# A minibinder against ClpS, change by change

The target was the bacterial ATP-dependent Clp protease adapter protein ClpS.

Target sequence: MHDVDAPDKLRQALPLSGMTRPPDPQEEDDPDLAVQTSDPELAEPPLYKVVLHNDDFTPMEFVVEVLQSFFSMDNEKAVQVMLAVHTQGKATCGIFTRDIAETKSHQVNQYARECQHPLLCDIDAAD

Starting binder: MSREERERRAREFLRRFKEDLVEALRGVEDEEEKKRRLREVLRKYAGEMMKMDGAAMQRFLSELIRLARKYGVDVEEVLREFAKAFAQ

Structure prediction before any mutation:
């Protein structure tokens, strides 16, 4: 058996149906992007914006660092987006598929808390 | 440094910044000269601006925008010059 995540244990429950299975090995790719999950209510995948929110305590340079590190902005663009957070209360950092937007939001929030800042990042439908 | 002392330093910084910006822009009508003087004032204060917390930054930006409008400088241009000052 098999499979999937490491034979020692983690084999989480296996794949599809039940039992067990196993999963065989392992020639399949690791899904990173959620395998194109199809959502039967939508004709095309919905997109989400990743949003930073203003707060009174997070330093400006930390916000700039986040924008550069997690959203690949150069310094001038990162400062522009940071200014938009302050002038508008929030600003969009980028637009992605849902799985990617959720991952970026989690990474930013985790990093902010590790650095002891209350900076809040969430996602919203992009329309 | 206590929260109260940070607040006092931020208010003093804002006062100095406002005085310098008013003096730099008073009586200037040429748009390129306004932009050059604005950039010089922003660079003079760049180190202290990098140390602002969110509340101080909010007050600073509100005043910067208000002064830009008072002296006829386009707000988007002001914010672009601000971003350039930090990119240097």
């Amino acid at each position: 058996m098999h499979d999937v995540d490491a034979p020692d244990k983690l084999r989480q429950a296996l794949p599809l149906s039940g039992m067990t299975r196993p999963p065989d090995p392992q020639e399949e790719d690791d899904p990173d992007l959620a395998v194109q999950t199809s959502d039967p209510e939508l004709a095309e995948p919905p997109l989400y914006k990743v949003v930073l929110h203003n707060d009174d305590f997070t330093p400006m340079e930390f916000v700039v660092e986040v924008l550069q590190s997690f959203f690949s902005m150069d310094n001038e663009k990162a400062v522009q987006v940071m200014l938009a957070v302050h002038t508008q209360g929030k600003a969009t950092c980028g637009i992605f598929t849902r799985d990617i937007a959720e991952t970026k939001s989690h990474q930013v929030n985790q990093y902010a808390r590790e650095c002891q800042h209350p900076l809040l990042c969430d996602i919203d439908a992009a329309d | 440094m206590s929260r109260e002392e940070r607040e006092r330093r931020a208010r003093e910084f804002l006062r100095r910044f406002k005085e310098d910006l008013v003096e730099a822009l008073r009586g200037v009508e040429d748009e390129e000269e306004k932009k050059r003087r604005l950039r010089e004032v922003l660079r003079k204060y760049a180190g202290e601006m990098m140390k602002m917390d969110g509340a101080a930054m909010q007050r600073f930006l509100s005043e910067l925008i208000r002064l830009a409008r008072k002296y006829g400088v386009d707000v988007e241009e002001v914010l672009r010059e601000f971003a350039k000052a930090f990119a240097q």

However plausible, all structures and binding effects described here were computed rather than measured.

## Binder helix 4 and the loop before helix 3

Step 1 changed R to M at position 3 and F to H at position 82. According to the prediction, this variant bound worse than its parent, the starting design. Neither had a reliably modelled position on ClpS, so no contact explained the difference.

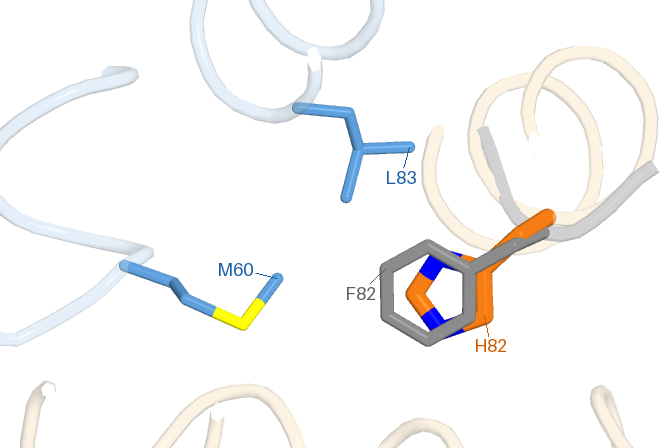
F to H at position 82 near target M60 and L83, with the parent laid onto the variant's pose (old side chain gray, new orange, target residues blue). Throughout, dashed lines are the polar contacts of just the one model drawn; some don't hold up in repeat predictions, and the text doesn't count them.

Step 2 tried R to S at position 3 and F to Y at position 86. The computed verdict was a loss. These changes, in helices 1 and 4, left the binder's placement uncertain and the loss unexplained.

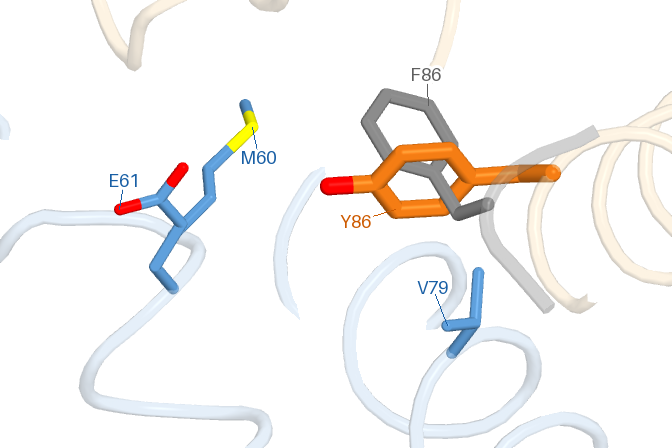
F to Y at position 86, with target M60, E61 and V79.

With D to P at position 53, step 3 ended up a weaker binder in the prediction. Proline removed a charge and restricted the loop backbone, but without a dependable complex neither effect could be blamed. The starting design remained the parent.

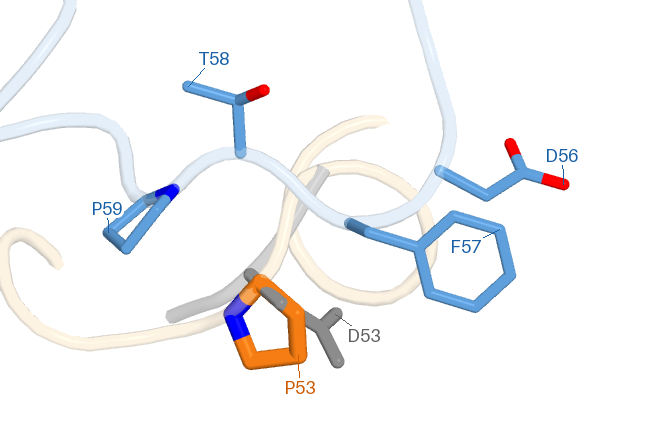
D to P at position 53, with target D56 through P59.

Step 4, F to M at position 82, gave a prediction of far better binding. A well-defined complex appeared, with binder M82 in helix 4 resting against target L83. A flexible methionine may have fitted this helical surface where a rigid ring could not, which would also agree with the histidine variant of step 1. This design became the parent.

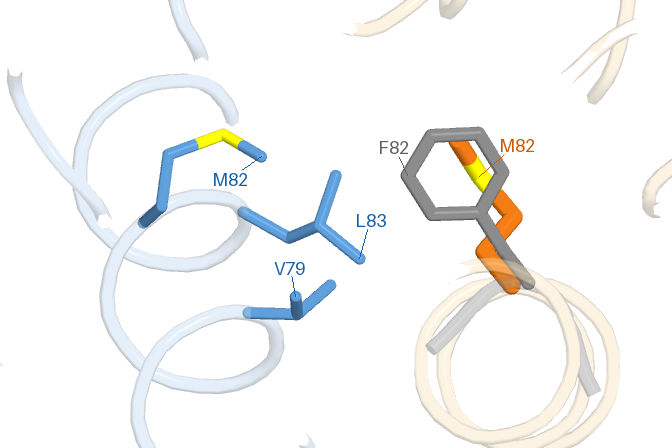
F to M at binder position 82, with target V79, M82 and L83.

In step 5, A to N at position 87 was a large predicted loss for binding. Binder A87, at the end of helix 4, had lain against target E76, whereas the variant could not be placed reliably. The larger, polar amide perhaps suited that close approach poorly.

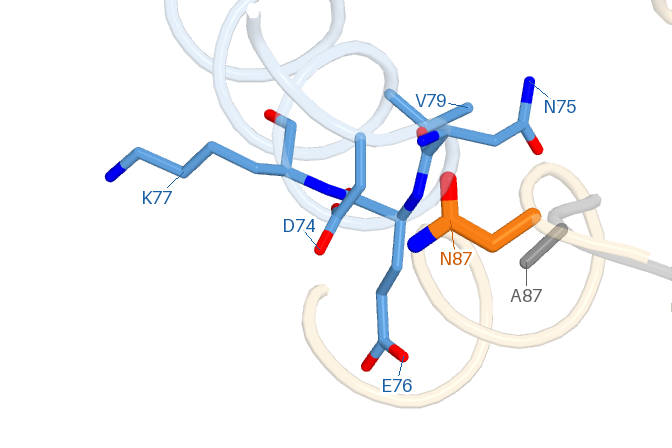
A to N at position 87, overlaid on the parent's pose near target N75 and E76.

## Binder helix 3 and its neighbors

The variant of step 6, with A to N at position 55 and M to L at position 57, showed much poorer predicted binding. Binder residue 55 kept its packing and backbone hydrogen bond with target D56, and leucine met target M60 and H86 as methionine had. Binder F86 even gained contact with target M60. The contacts therefore did not explain the loss.

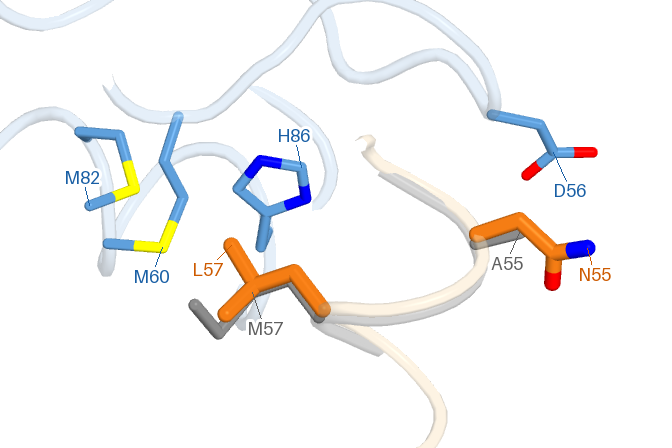
A to N at position 55 and M to L at position 57, with target D56, M60 and H86.

Step 7 combined A to H at position 55 with A to N at position 87, and was predicted to bind far worse than the parent. The alanines had touched target D56 and E76 respectively, but the variant had no clear docking arrangement. Since N87 alone had been damaging, the histidine was not necessarily at fault.

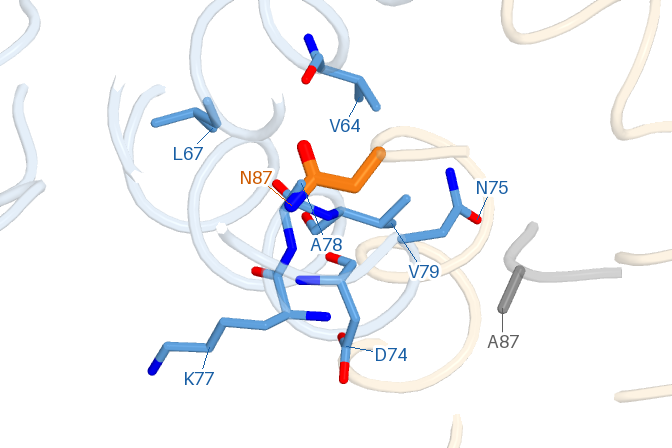
A to N at position 87, overlaid on the parent's pose near target D74, N75 and V79.

Step 8 changed M to F at position 57 and Q to V at position 58. The modelled verdict was a heavy loss. In the parent, binder M57 lay against target M60 and H86, while binder Q58 only grazed target N54 and H86. The variant's placement was uncertain. Valine lacks glutamine's hydrogen-bonding amide and favors helices less, though this step could not separate the two changes.

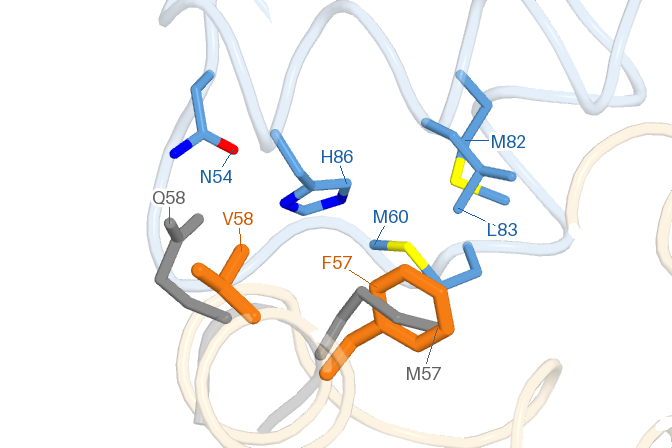
M to F at position 57 and Q to V at position 58, overlaid on the parent's pose near target N54, M60 and H86.

Given A to S at position 55 and A to K at position 87 in step 9, the binder came out much weaker in the prediction. Serine preserved the contacts with target D56. Lysine merely brushed target N75 and E76, where alanine had packed against E76. An opposite charge nearby apparently did not make up for the close fit of a small residue.

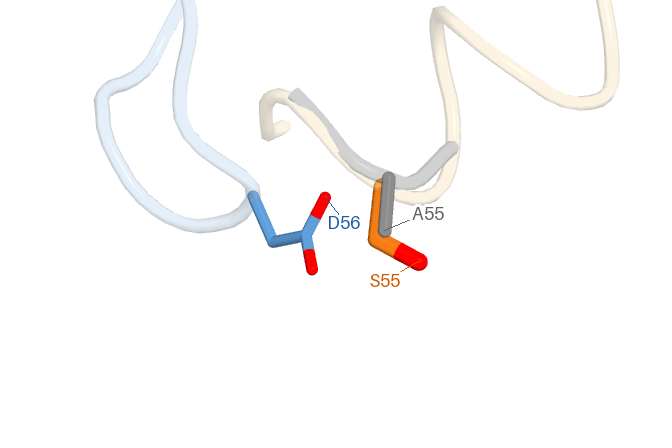
A to S at position 55, with target D56.

Modelling step 10, D to L at position 53 with M to F at position 57, suggested better binding. In the loop, aspartate had touched target F57, and leucine covered target P59 as well. The binder's new F57 kept target M60 and H86 and also reached target M82 and L83. Binder Q58 gained a hydrogen bond to target N54, while binder L61 eased away from target H86. Both changes plausibly buried more nonpolar surface, but neither was tried alone. Both were carried into the new parent.

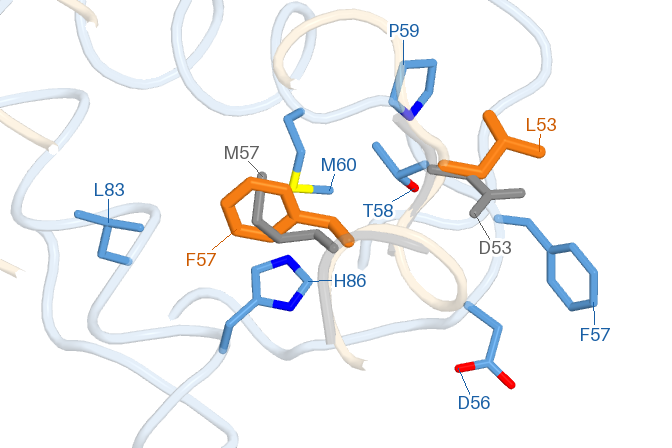
D to L at position 53 and M to F at position 57, with target F57, P59, M60, L83 and H86.

## Around the target's D56 to M60 segment

Step 11, L to Y at position 53, was a predicted loss for binding. Tyrosine met target F57 and P59 just as leucine had, so the contacts offered no clear cause. The smaller aliphatic side chain may simply have matched those rings better.

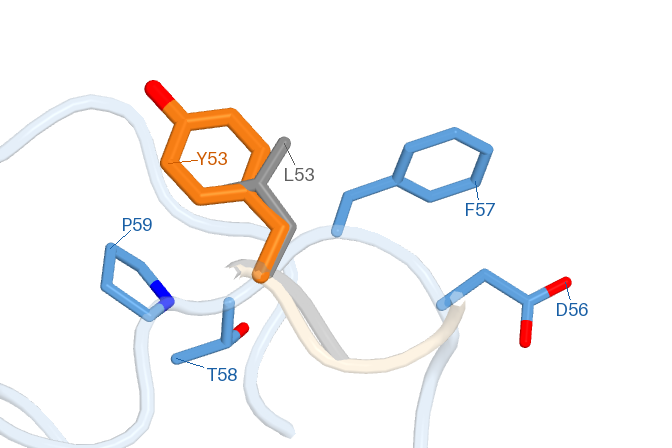
L to Y at position 53, with target F57 and P59.

The step 12 variant, M to Y at position 52 with L to F at position 61, showed far poorer computed binding. Binder M52 had made a backbone hydrogen bond with target M60, and binder L61 had lightly touched target H86 and T87. No trustworthy complex emerged with the two aromatics, either of which might have crowded the interface or disturbed the binder's fold.

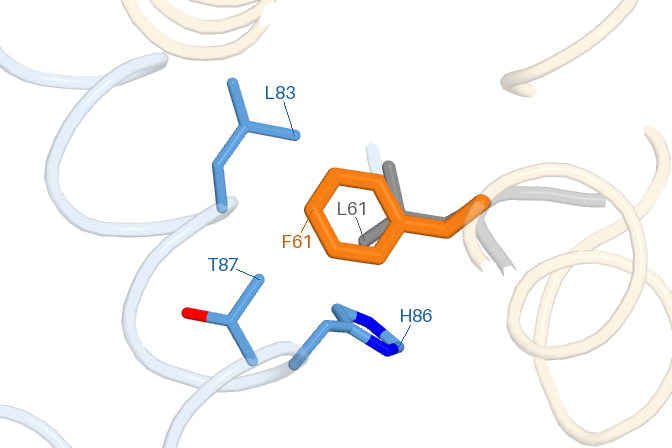
L to F at position 61, overlaid on the parent's pose near target L83, H86 and T87.

Step 13 changed M to L at position 52 and A to K at position 83. By the prediction, it bound far worse than the parent. With its placement unresolved, neither the backbone bond to target M60 nor the contact of binder residue 83 with target Q80 could be followed. Lysine may have been too long for the alanine's site, although the loop change could also have contributed.

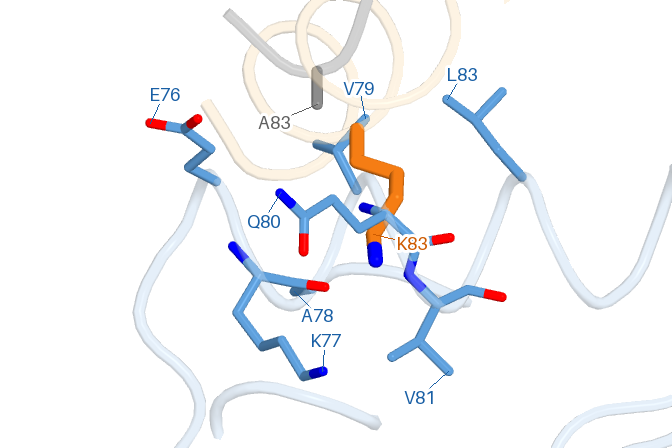
A to K at position 83, overlaid on the parent's pose near target V79, Q80 and L83.

Step 14 tried A to R at position 55. The computed verdict was neutral. Arginine kept the packing and backbone hydrogen bond with target D56 and added a salt bridge to it. Such ion pairs often return little more than they cost in lost hydration and flexibility, as may have happened here. The parent was retained.

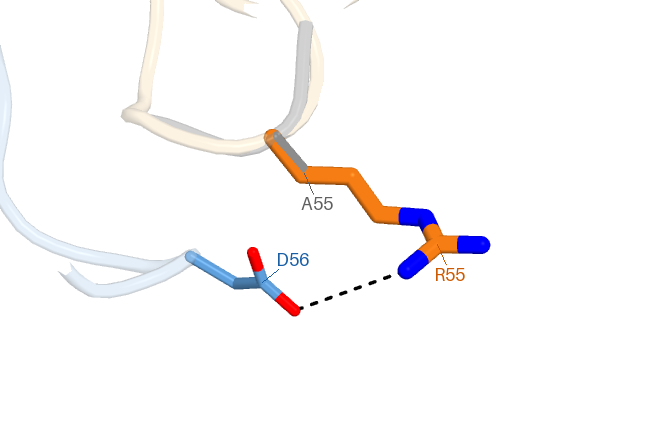
A to R at position 55, with target D56.

## From the target's N54 loop to its H86 helix

With Q to R at position 58 and L to P at position 61, step 15 ended up a far weaker predicted binder. Binder Q58 had hydrogen-bonded to target N54 and to both the side chain and backbone of target H86, while binder L61 had made only glancing contact. The variant had no settled placement. Arginine may have broken that network, and proline probably distorted helix 3.

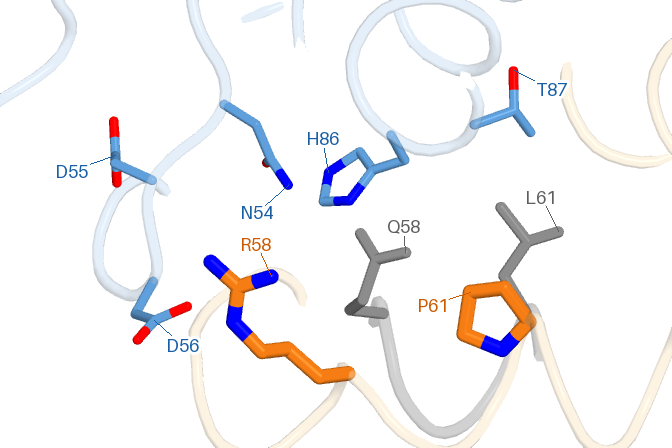
Q to R at position 58 and L to P at position 61, overlaid on the parent's pose near target N54, H86 and T87.

For step 16, G to L at position 54, the calculation suggested much poorer binding. Binder G54, at the start of helix 3, had formed backbone hydrogen bonds with target D56 and T58. The leucine variant could not be positioned with confidence, possibly because backbones this close left no room for a side chain.

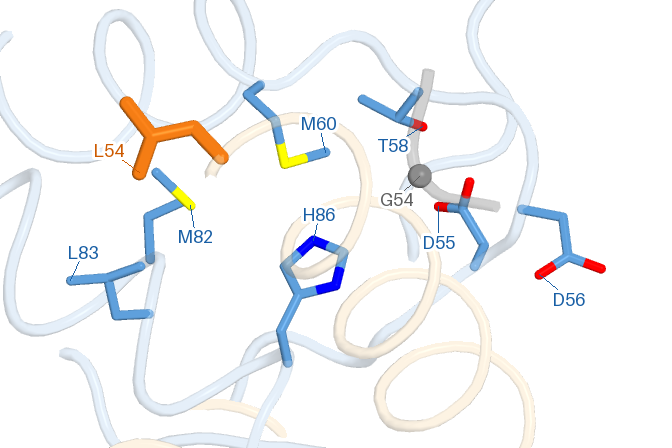
G to L at position 54, overlaid on the parent's pose near target D56, T58 and M60.

In step 17, L to A at position 79 was a large loss for modelled binding. This helix 4 leucine had covered target L83 and T87, whereas alanine scarcely reached L83. Binder L61 gained packing against target L83 and H86, but binder K51 lost its salt bridge with target E61. The new packing apparently could not replace what was lost.

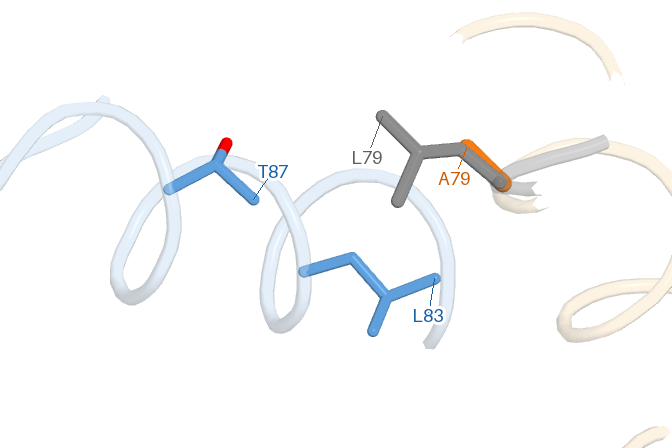
L to A at position 79, with target L83 and T87.

The step 18 variant, G to R at position 54, showed far poorer predicted binding. Where glycine had bonded to the backbone of target D56 and T58, arginine gave no dependable complex. Similar results for a charged and a nonpolar replacement pointed to size as the likely problem.

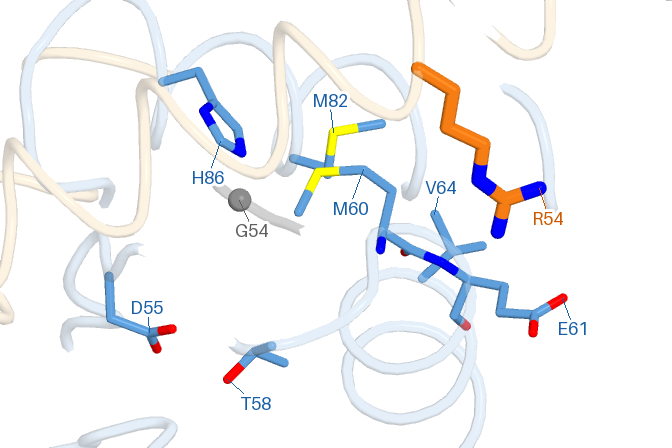
G to R at position 54, overlaid on the parent's pose near target D55, T58 and M60.

Step 19 changed A to Y at position 55 and was predicted to bind about as well as the parent. Tyrosine kept the interactions with target D56 and added packing against target F57. As with arginine, extra side-chain contact brought no evident benefit, suggesting that this position contributed mainly through its backbone. Alanine stayed.

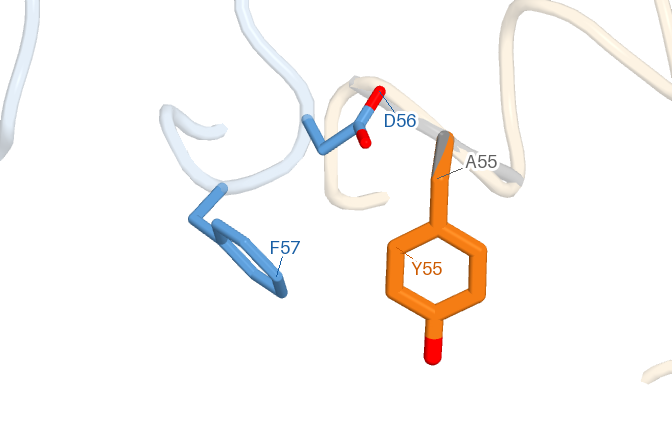
A to Y at position 55, with target D56 and F57.

## The interface as a whole

The best design came from step 10 and was predicted to bind far better than the start. It carried D to L at position 53, M to F at position 57 and F to M at position 82.

Final binder: MSREERERRAREFLRRFKEDLVEALRGVEDEEEKKRRLREVLRKYAGEMMKMLGAAFQRFLSELIRLARKYGVDVEEVLREMAKAFAQ

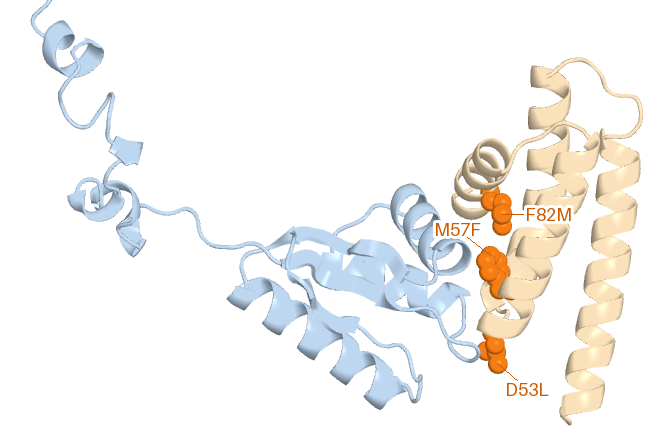
The final complex, with ClpS pale blue, the binder pale orange and side chains that differ from the start as orange spheres.

The predictions favored a close backbone fit, with binder M50, M52, G54 and A55 hydrogen-bonded to the target's D56 to E61 stretch. Position 54 appeared to need glycine, while position 55 accepted arginine or tyrosine without gain. Binder Q58 supplied an amide for target N54 and H86, and binder K51 a positive charge for target E61.

Around these polar contacts, the predictions favored nonpolar binder side chains: L53 on target F57 and P59, F57 among target M60, M82, L83 and H86, and L79 and M82 against target L83. Binder F86 covered target V79, flanked by small alanines at 83 and 87. They argued against bulk at binder position 54, tyrosine at 53, shortening L79, a ring at 82 and asparagine at 87. Replacing binder M52, Q58, L61 or A83 also looked unfavorable, although that evidence came only from paired changes.